Our target was an archaeal transcriptional regulator of the ArsR family, a group of DNA-binding proteins, and the sequence used may represent just one domain.

Target sequence: MESHEDIHVQITELKKDIEEIKRHVVTDVHQVQHIPAQPTSFDIGTCADLFKALANEERLKLLVVLESDDLYFSQLVEATTLDHSPLRFHLTVLRDVGLISQERFRGKYGITDLGKRALEMASYFYNVMYPEKE

The site was a largely helical surface with adjoining loops, where hydrophobic patches lay among acidic and basic side chains. The binder was an antibody Fv.

Starting design: VH: EVQLVESGGGLVQPDGSLRLSCAVSGYKSGGLILINWIRQTPGKGLEWVASVFTGIAENYNPSVKGRITISRDGSKNTFYLQMNSLRAEDTAVYYCAKSSVIDDLPAPDVWGQGTLVTVSS VL: DIQLTQSPSSLSASVGDRVTITCRASKSVNDGYDDLLNWYQQKPGRAPKLLIYAASSLHSGVPSRFSGSGSGTDFTLTISSLQPEDFATYYCQQSYRRPYTFGQGTKVEIK

Here is the predicted structure of the unmutated complex.
Amino acid sequence: MESHEDIHVQITELKKDIEEIKRHVVTDVHQVQHIPAQPTSFDIGTCADLFKALANEERLKLLVVLESDDLYFSQLVEATTLDHSPLRFHLTVLRDVGLISQERFRGKYGITDLGKRALEMASYFYNVMYPEKE
Amino acid sequence: EVQLVESGGGLVQPDGSLRLSCAVSGYKSGGLILINWIRQTPGKGLEWVASVFTGIAENYNPSVKGRITISRDGSKNTFYLQMNSLRAEDTAVYYCAKSSVIDDLPAPDVWGQGTLVTVSS
Amino acid sequence: DIQLTQSPSSLSASVGDRVTITCRASKSVNDGYDDLLNWYQQKPGRAPKLLIYAASSLHSGVPSRFSGSGSGTDFTLTISSLQPEDFATYYCQQSYRRPYTFGQGTKVEIK
Repeated sequence: MESHEDIHVQITELKKDIEEIKRHVVTDVHQVQHIPAQPTSFDIGTCADLFKALANEERLKLLVVLESDDLYFSQLVEATTLDHSPLRFHLTVLRDVGLISQERFRGKYGITDLGKRALEMASYFYNVMYPEKE
Repeated sequence: EVQLVESGGGLVQPDGSLRLSCAVSGYKSGGLILINWIRQTPGKGLEWVASVFTGIAENYNPSVKGRITISRDGSKNTFYLQMNSLRAEDTAVYYCAKSSVIDDLPAPDVWGQGTLVTVSS
Repeated sequence: DIQLTQSPSSLSASVGDRVTITCRASKSVNDGYDDLLNWYQQKPGRAPKLLIYAASSLHSGVPSRFSGSGSGTDFTLTISSLQPEDFATYYCQQSYRRPYTFGQGTKVEIK
């Protein structure tokens, strides 16, 4: 068995390694990727609002279109099969949860950083639930 | 100052095909552009036929669905209107027109001079 | 489809006259913010030229004697003092719902 001093040295080295990992917060080690999410570790209400906004085929299509280009409302009418009233409704839903923004009154719509992450999450979720067949 | 020039009109027989061209000049590179095809006949007046929003979407009047398609020459700012199974009621002057994309103006504001398509028996 | 009906079909007027042309839509063309109705002028052998967009907004380069008014389903184009170059056919057009549609036109002739 190793001496008490050897165990103490190992503990000290581990502490140093842990502090190094903390200093490099961008390290995507085990903690971010492999720690199971706890239901109470997030704002459940905000999360539910995000899922409600994403749970629509037309709104997902809008996020995809706006990921490529910032567009005026009239361009979004031409980019979709939606008429004006349904389109304004969907844009309002997406904007109210922060997935898109509009630069000013009558300005271009664009996807936000949150919207990009939400779209990436949706794609990841789909691929997990429907993995490629062999 | 965007300019549009249509070409490719002419005489065609019923059930024939014709491809119209819309050459766009004076357009700033890298841009999105909305091009409309609008036709005019003495009987029906002005009729919106189709539109293309470059790289994003195409929309068609139901009256021409399945017979007309829009395409683009990506290396040349040229837009095409492919017309198939032509009928007498397709006889018209065909315009291409650019819609403004500033401040939600959804109207064609720059037009070409038109090209005549005649479908004869 | 939204049908646009213009009145009158034709008119004759003298230089200096006030001219009004009406356009009635079969359904509202208001999207909650704007009335998506446009006005065009067309001279023989030429393409239409945009005059008014969004019911009342004057397009760039169009003389101020042209004005548009109305909302919902009823719209008016007014020429406050007719000039010789205003001899043309005028069309309304809606951009609210596909297929986009035009009125049948109003021909303005000089007496």

Every structure here was modelled, and every gain, loss or tie was a computational estimate rather than a measurement. Binder residues carry the label VH or VL, numbered sequentially along each chain, and unlabelled residues belong to the target. Each variant was compared with the template, meaning the best design up to that point.

At the outset, CDR-H2 lay against Leu71, Gln75, Glu78 and Ala79, while CDR-H3 met the stretch from Tyr72 to Gln75. CDR-L1 faced His84, Arg88 and Arg106, and CDR-L3 reached residues between Val77 and His84.

We begin with VH S51K + D103Y. VH Ser51, in CDR-H2, only grazed Glu78, and VH Asp103, in CDR-H3, only grazed Arg106. The pair was predicted to impair binding severely. No reliable pose emerged, so there were no new contacts to inspect. Both replacements were bulkier and may have crowded the interface, but their effects could not be separated.

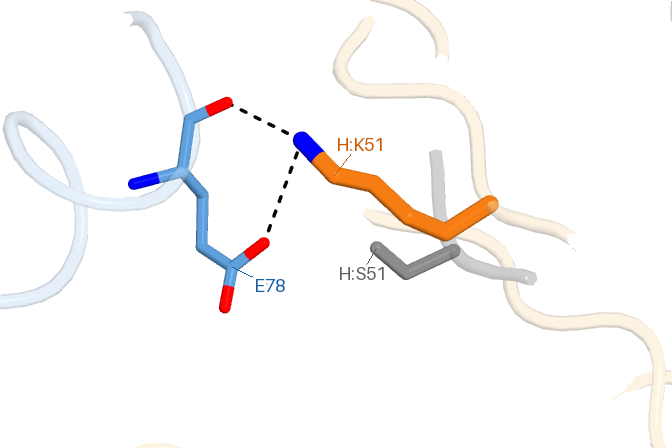
VH S51K beside Glu78, with the old side chain in gray, the new one in orange and target residues in blue, as in all the close-ups. These views use one predicted model apiece and draw its polar contacts as dashes; the discussion ignores those that don't recur across predictions.

VH S29L + A107L placed leucines in CDR-H1 and CDR-H3, where neither original residue had a steady contact with the target. This variant ranked higher and became the template. The leucines made no steady contact either. Elsewhere, VH Asn59 gained a hydrogen bond to the Thr80 backbone, and VH Asp104 lost one to the Ser74 backbone. An indirect effect on loop shape was plausible, though neither change could be credited individually.

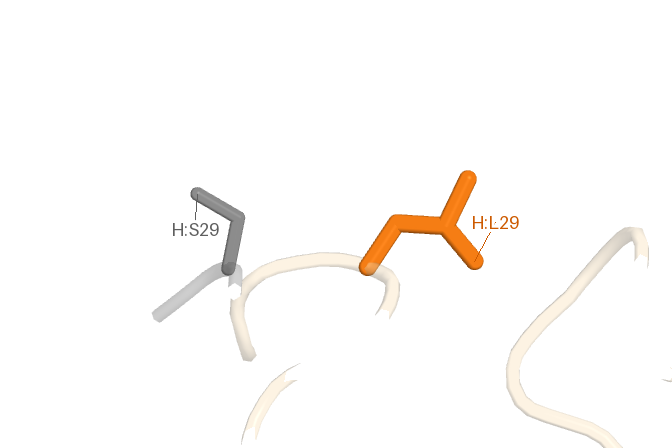
VH S29L, with the earlier binder superimposed on the variant's pose and no target residue near enough to draw.

VH L32R replaced a CDR-H1 leucine that rested against Asp69. The change was predicted to weaken binding greatly. The arginine kept that contact and added a salt bridge to Asp69, while VL Arg97 lost its packing and salt bridge with Asp83. Perhaps the longer, charged side chain shifted how the Fv sat. An attractive local charge pair was evidently no guarantee of a better prediction.

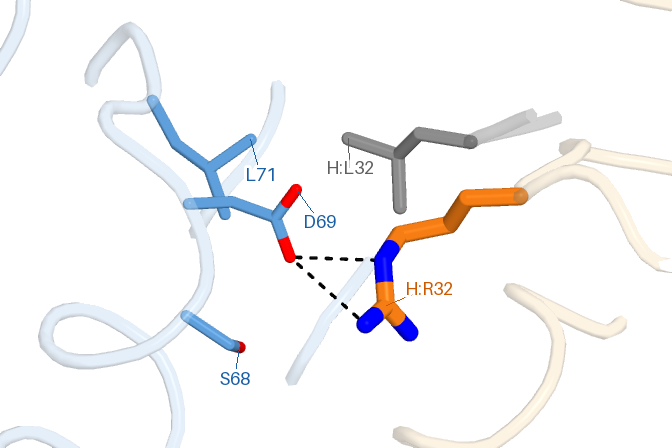
VH L32R with Ser68, Asp69 and Leu71 of the target.

In CDR-L3, VL S95N enlarged a serine that brushed His84. It was predicted to be neutral, and the template stayed as it was. The asparagine was just as marginal a partner for His84, suggesting that either small polar residue could fit here.

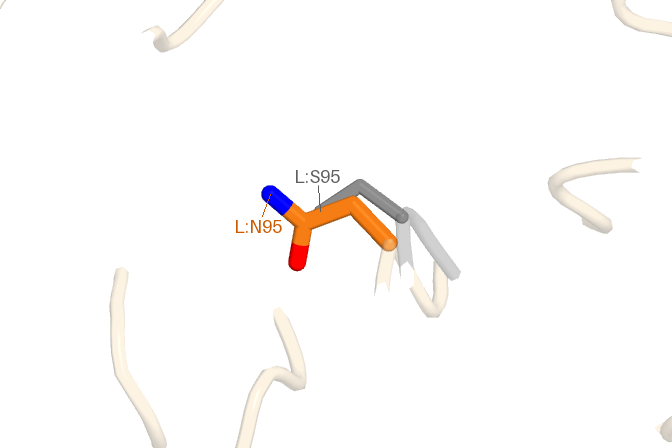
VL S95N, with no target residue close enough to be shown.

Further along that loop came VL R98S. VL Arg98 hydrogen-bonded to the backbone of Val77, Thr80 and Leu82, formed a salt bridge with Glu78 and lay against Thr81. The variant underperformed badly in silico, and the model could no longer place the binder with confidence. Backbone carbonyls exposed at the end of a helix are good partners for a guanidinium group, and serine presumably had neither the reach nor the charge to substitute.

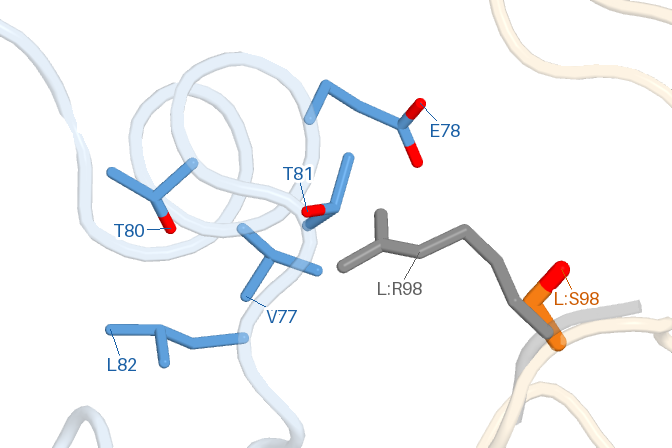
VL R98S with Val77, Glu78, Thr80, Thr81 and Leu82 of the target.

VH I56L + L105D combined changes in two loops. VH Ile56, in CDR-H2, sat against Val65 and Ala79, and VH Leu105, in CDR-H3, made glancing contact with Ser74. Together they ranked lower. The new leucine kept the same partners, the aspartate hydrogen-bonded to Ser74, and VH Ala57 picked up Thr80, but VH Asn59 lost its bond to the Glu78 backbone. The cost might have come from altered packing or from partly burying a charge; the contacts did not settle it.

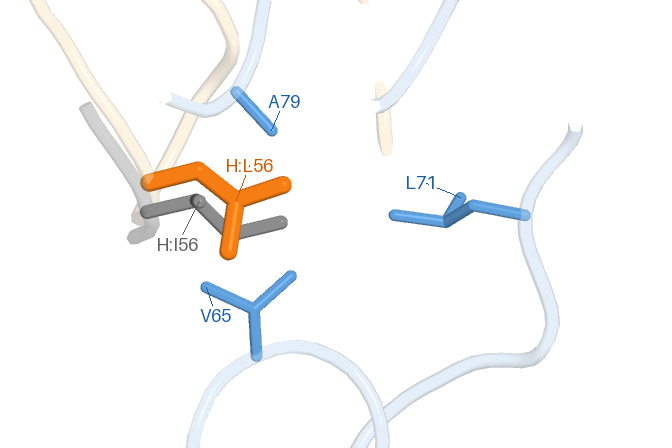
VH I56L with Val65, Leu71 and Ala79 of the target.

Next was VH P106V + VL S95N. The CDR-H3 proline leaned on Ser74, and the CDR-L3 serine still just skimmed His84. This combination was predicted to improve binding, and both changes entered the template. VH Val106 hydrogen-bonded to Ser74 through its backbone and packed against Ser74, Gln75 and Glu78, while VL Asn95 remained peripheral.

Since VL S95N alone had made no predicted difference on the same template, the valine was the likely source of the gain. Proline has no backbone NH to donate. Valine supplies one, along with a branched side chain suited to lying against a helix.

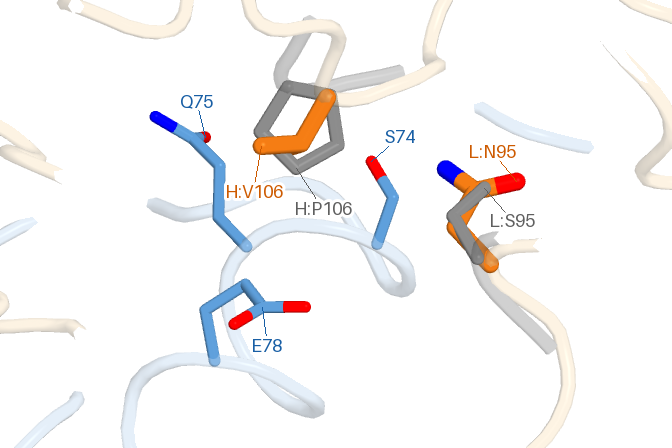
VH P106V + VL S95N, with Ser74, Gln75 and Glu78 of the target.

VH D104E + V106P lengthened an acidic side chain and restored the proline. VH Asp104 had packed against Tyr72, bonded through its backbone to Ser74 and formed a salt bridge with the target's Arg104, while VH Val106 held the contacts just described. The result was predicted to be strongly deleterious. The glutamate retained Tyr72 and Ser74 but lost the salt bridge, and the proline was left merely packing against Ser74. VL Tyr33 gained contact with Arg106. The loss fitted the case for valine, although the glutamate may have contributed too.

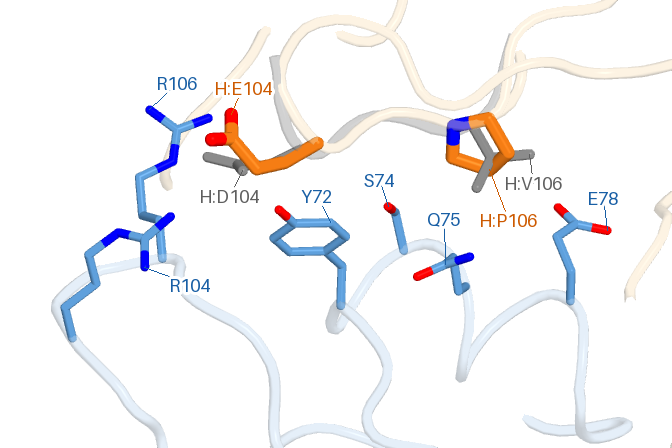
VH D104E + V106P with Tyr72, Ser74, Gln75, Glu78, Arg104 and Arg106 of the target.

VL R97K exchanged one positive residue for another in CDR-L3, where the arginine lay against Asp83 and formed a salt bridge with it. Predicted binding was essentially unchanged, and the template kept its arginine. The lysine scarcely reached Asp83, so this salt bridge seemed dispensable. Its loss was therefore unlikely to be the whole explanation for VH L32R.

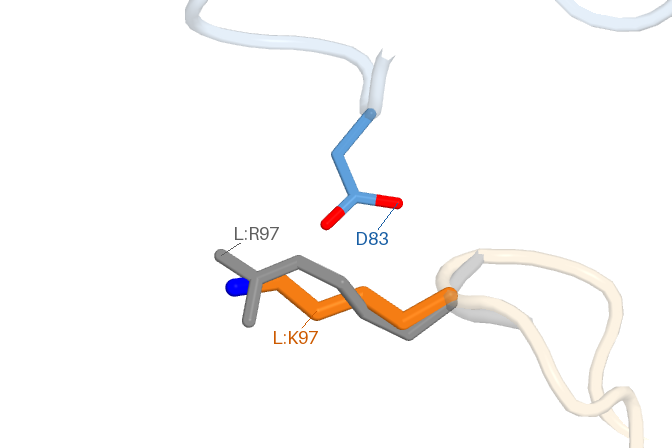
VL R97K beside the target's Asp83.

The same swap appeared one position along in VH L105I + VL R98K. VH Leu105 lightly touched Ser74, while VL Arg98 bonded to the Val77, Thr80 and Leu82 backbone and paired with Glu78. This variant underperformed the template in silico. The isoleucine stayed marginal. The lysine bonded to Val77 and Thr80 and packed against Val77, but lost Leu82 and the salt bridge.

CDR-H3 also rearranged its hydrogen bonds: VH Asp103 gained Arg106, VH Asp104 bonded further to Ser74, and VH Val106 lost its bond there. Lysine's single amino group probably could not span what the guanidinium had, though the isoleucine's share was unknown.

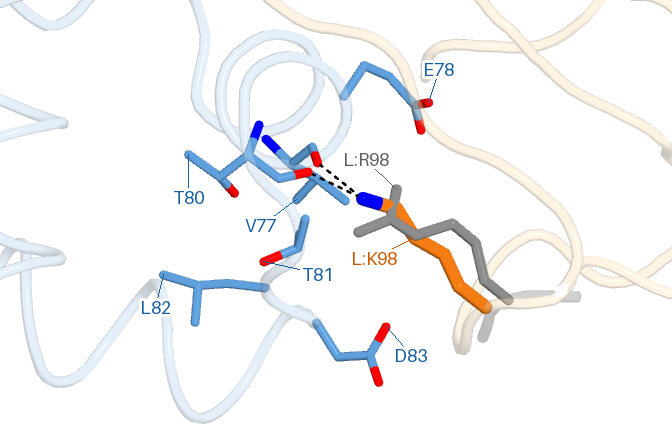
VL R98K with Val77, Glu78, Thr80, Thr81, Leu82 and Asp83 of the target.

VH P108I removed a CDR-H3 proline that had no persistent contact with the target. It was predicted to strengthen binding and was carried forward. The isoleucine had no persistent contact either, so the interface offered no direct explanation. Releasing the proline's constraint may have helped the loop settle.

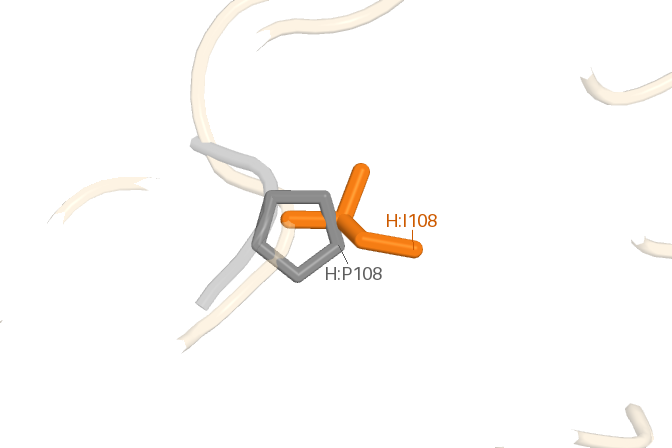
VH P108I, with no target residue within drawing distance.

On that template came VH V101P + D104T, both in CDR-H3. VH Val101 packed against Tyr72 and Gln75. VH Asp104 contacted Tyr72, bonded through its backbone to Ser74, and now both touched and formed a salt bridge with Arg106. The variant ranked lower. The proline kept only Gln75, and the threonine kept Tyr72 and Ser74 but let go of Arg106. VH Val106 also lost Glu78, while VL Tyr33 gained Arg106. Thinner packing and the missing charge were both plausible causes.

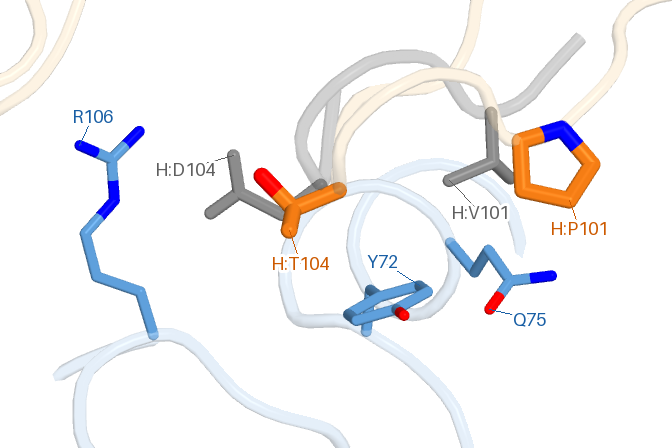
VH D104T + V101P with Tyr72, Gln75 and Arg106 of the target.

VL R98L put a hydrophobic residue in place of the arginine that engaged Val77, Glu78, Thr80, Thr81 and Leu82. It was predicted to impair binding sharply. The leucine found no stable partner, VH Asn59 lost its Thr80 bond, and VH Phe53 traded Glu78 and Ala79 for Leu71. A new salt bridge from VH Asp104 to Arg104 did not compensate. The arginine thus appeared to help position CDR-H2 as well.

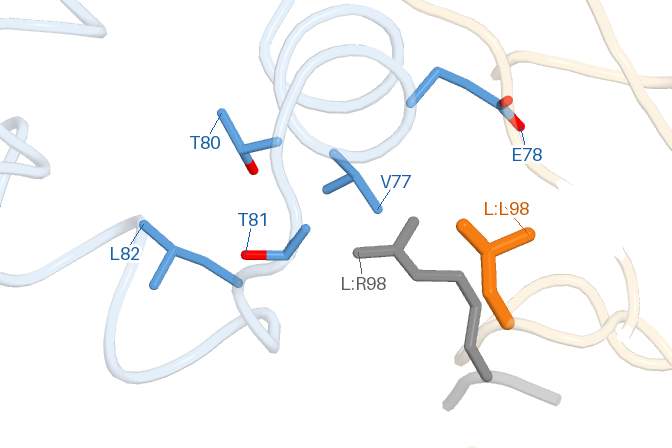
VL R98L with Val77, Glu78, Thr80, Thr81 and Leu82 of the target.

VH I56F + VL R98V changed that same arginine, with its backbone bonds and salt bridge, together with the isoleucine resting on Val65 and Ala79. The pair was predicted to be deleterious. The phenylalanine extended its packing to Asp69 and Leu71, but the valine made no lasting contact, and VH Asn59 again lost Thr80. VH Asp104 paired with Arg104, and the VL Asp31 backbone bonded to Arg88. Losing the arginine probably dominated, leaving the phenylalanine's own value unresolved.

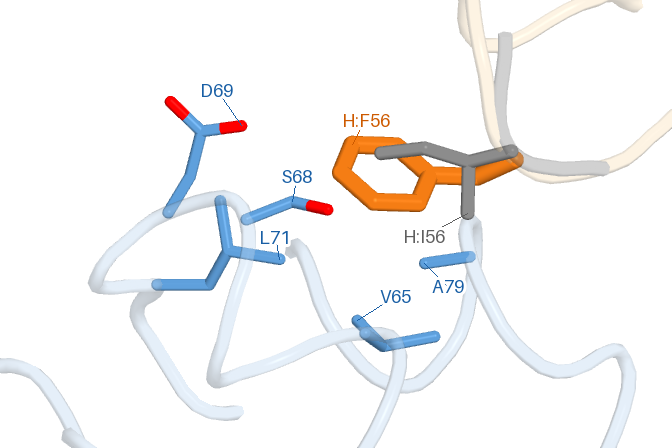
VH I56F with Val65, Ser68, Asp69, Leu71 and Ala79 of the target.

VH N59L replaced the CDR-H2 asparagine that hydrogen-bonded to the Thr80 backbone. The change was predicted to weaken binding. The leucine packed against Glu78 instead, and the salt bridges from VL Arg98 to Glu78 and from VH Asp104 to Arg106 disappeared. A nonpolar group could not replace the hydrogen bond and may have disturbed the polar network around Glu78.

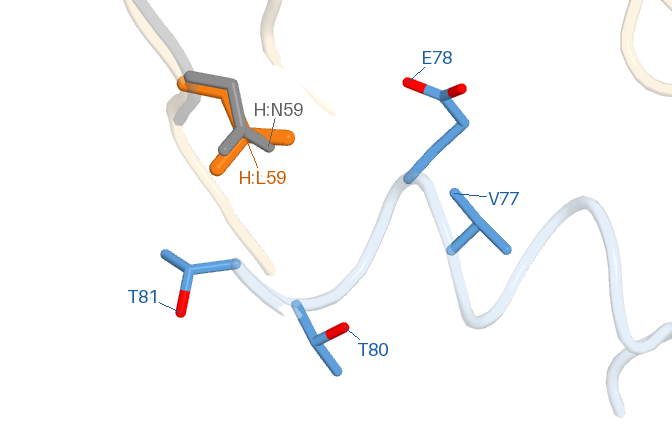
VH N59L with Val77, Glu78, Thr80 and Thr81 of the target.

The best design overall was the template reached with VH P108I, carrying VH S29L + P106V + A107L + P108I and VL S95N. It ranked far higher than the starting design, and its interface was modelled with confidence.

Final design: VH: EVQLVESGGGLVQPDGSLRLSCAVSGYKLGGLILINWIRQTPGKGLEWVASVFTGIAENYNPSVKGRITISRDGSKNTFYLQMNSLRAEDTAVYYCAKSSVIDDLVLIDVWGQGTLVTVSS VL: DIQLTQSPSSLSASVGDRVTITCRASKSVNDGYDDLLNWYQQKPGRAPKLLIYAASSLHSGVPSRFSGSGSGTDFTLTISSLQPEDFATYYCQQNYRRPYTFGQGTKVEIK

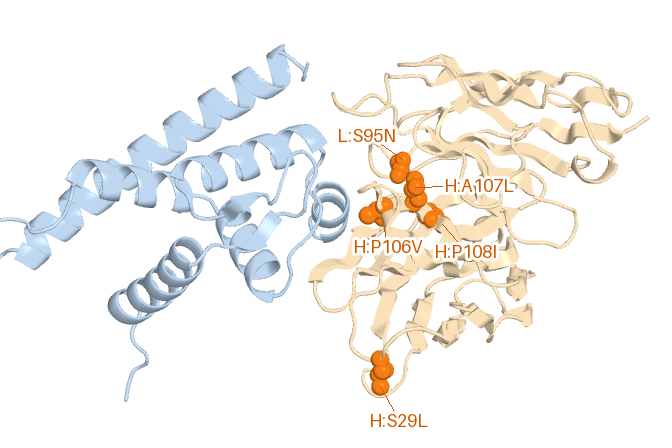
The final complex, with the target in pale blue, the binder in pale orange and the side chains that differ from the start as orange spheres.

So what did this target want? Above all, the predictions favored VL Arg98, reaching the backbone of Val77, Thr80 and Leu82 and the charge of Glu78, with VH Asn59 as a polar neighbor. Every variant lacking that arginine ranked lower. In CDR-H3, they favored VH Val106, with its backbone available to Ser74, and, less certainly, VH Val101 against Tyr72 and VH Asp104 near the target's arginines.

Hydrophobic VH Phe53 and VH Ile56 covered the patch around Ala79, while VL Asp31 and VL Asp34 met Arg88 and Arg106, although of these only VH Ile56 was varied. VL positions 95 and 97 tolerated conservative swaps, and leucine or isoleucine at VH 29, 107 and 108 accompanied predicted gains without steady target contact.

The predictions argued against proline at VH 106 or 108, arginine at VH 32, leucine at VH 59, and enlarging VH 51 and 103 together. They favored preserving the hydrogen bonds to the target's backbone while refining the shape of CDR-H3.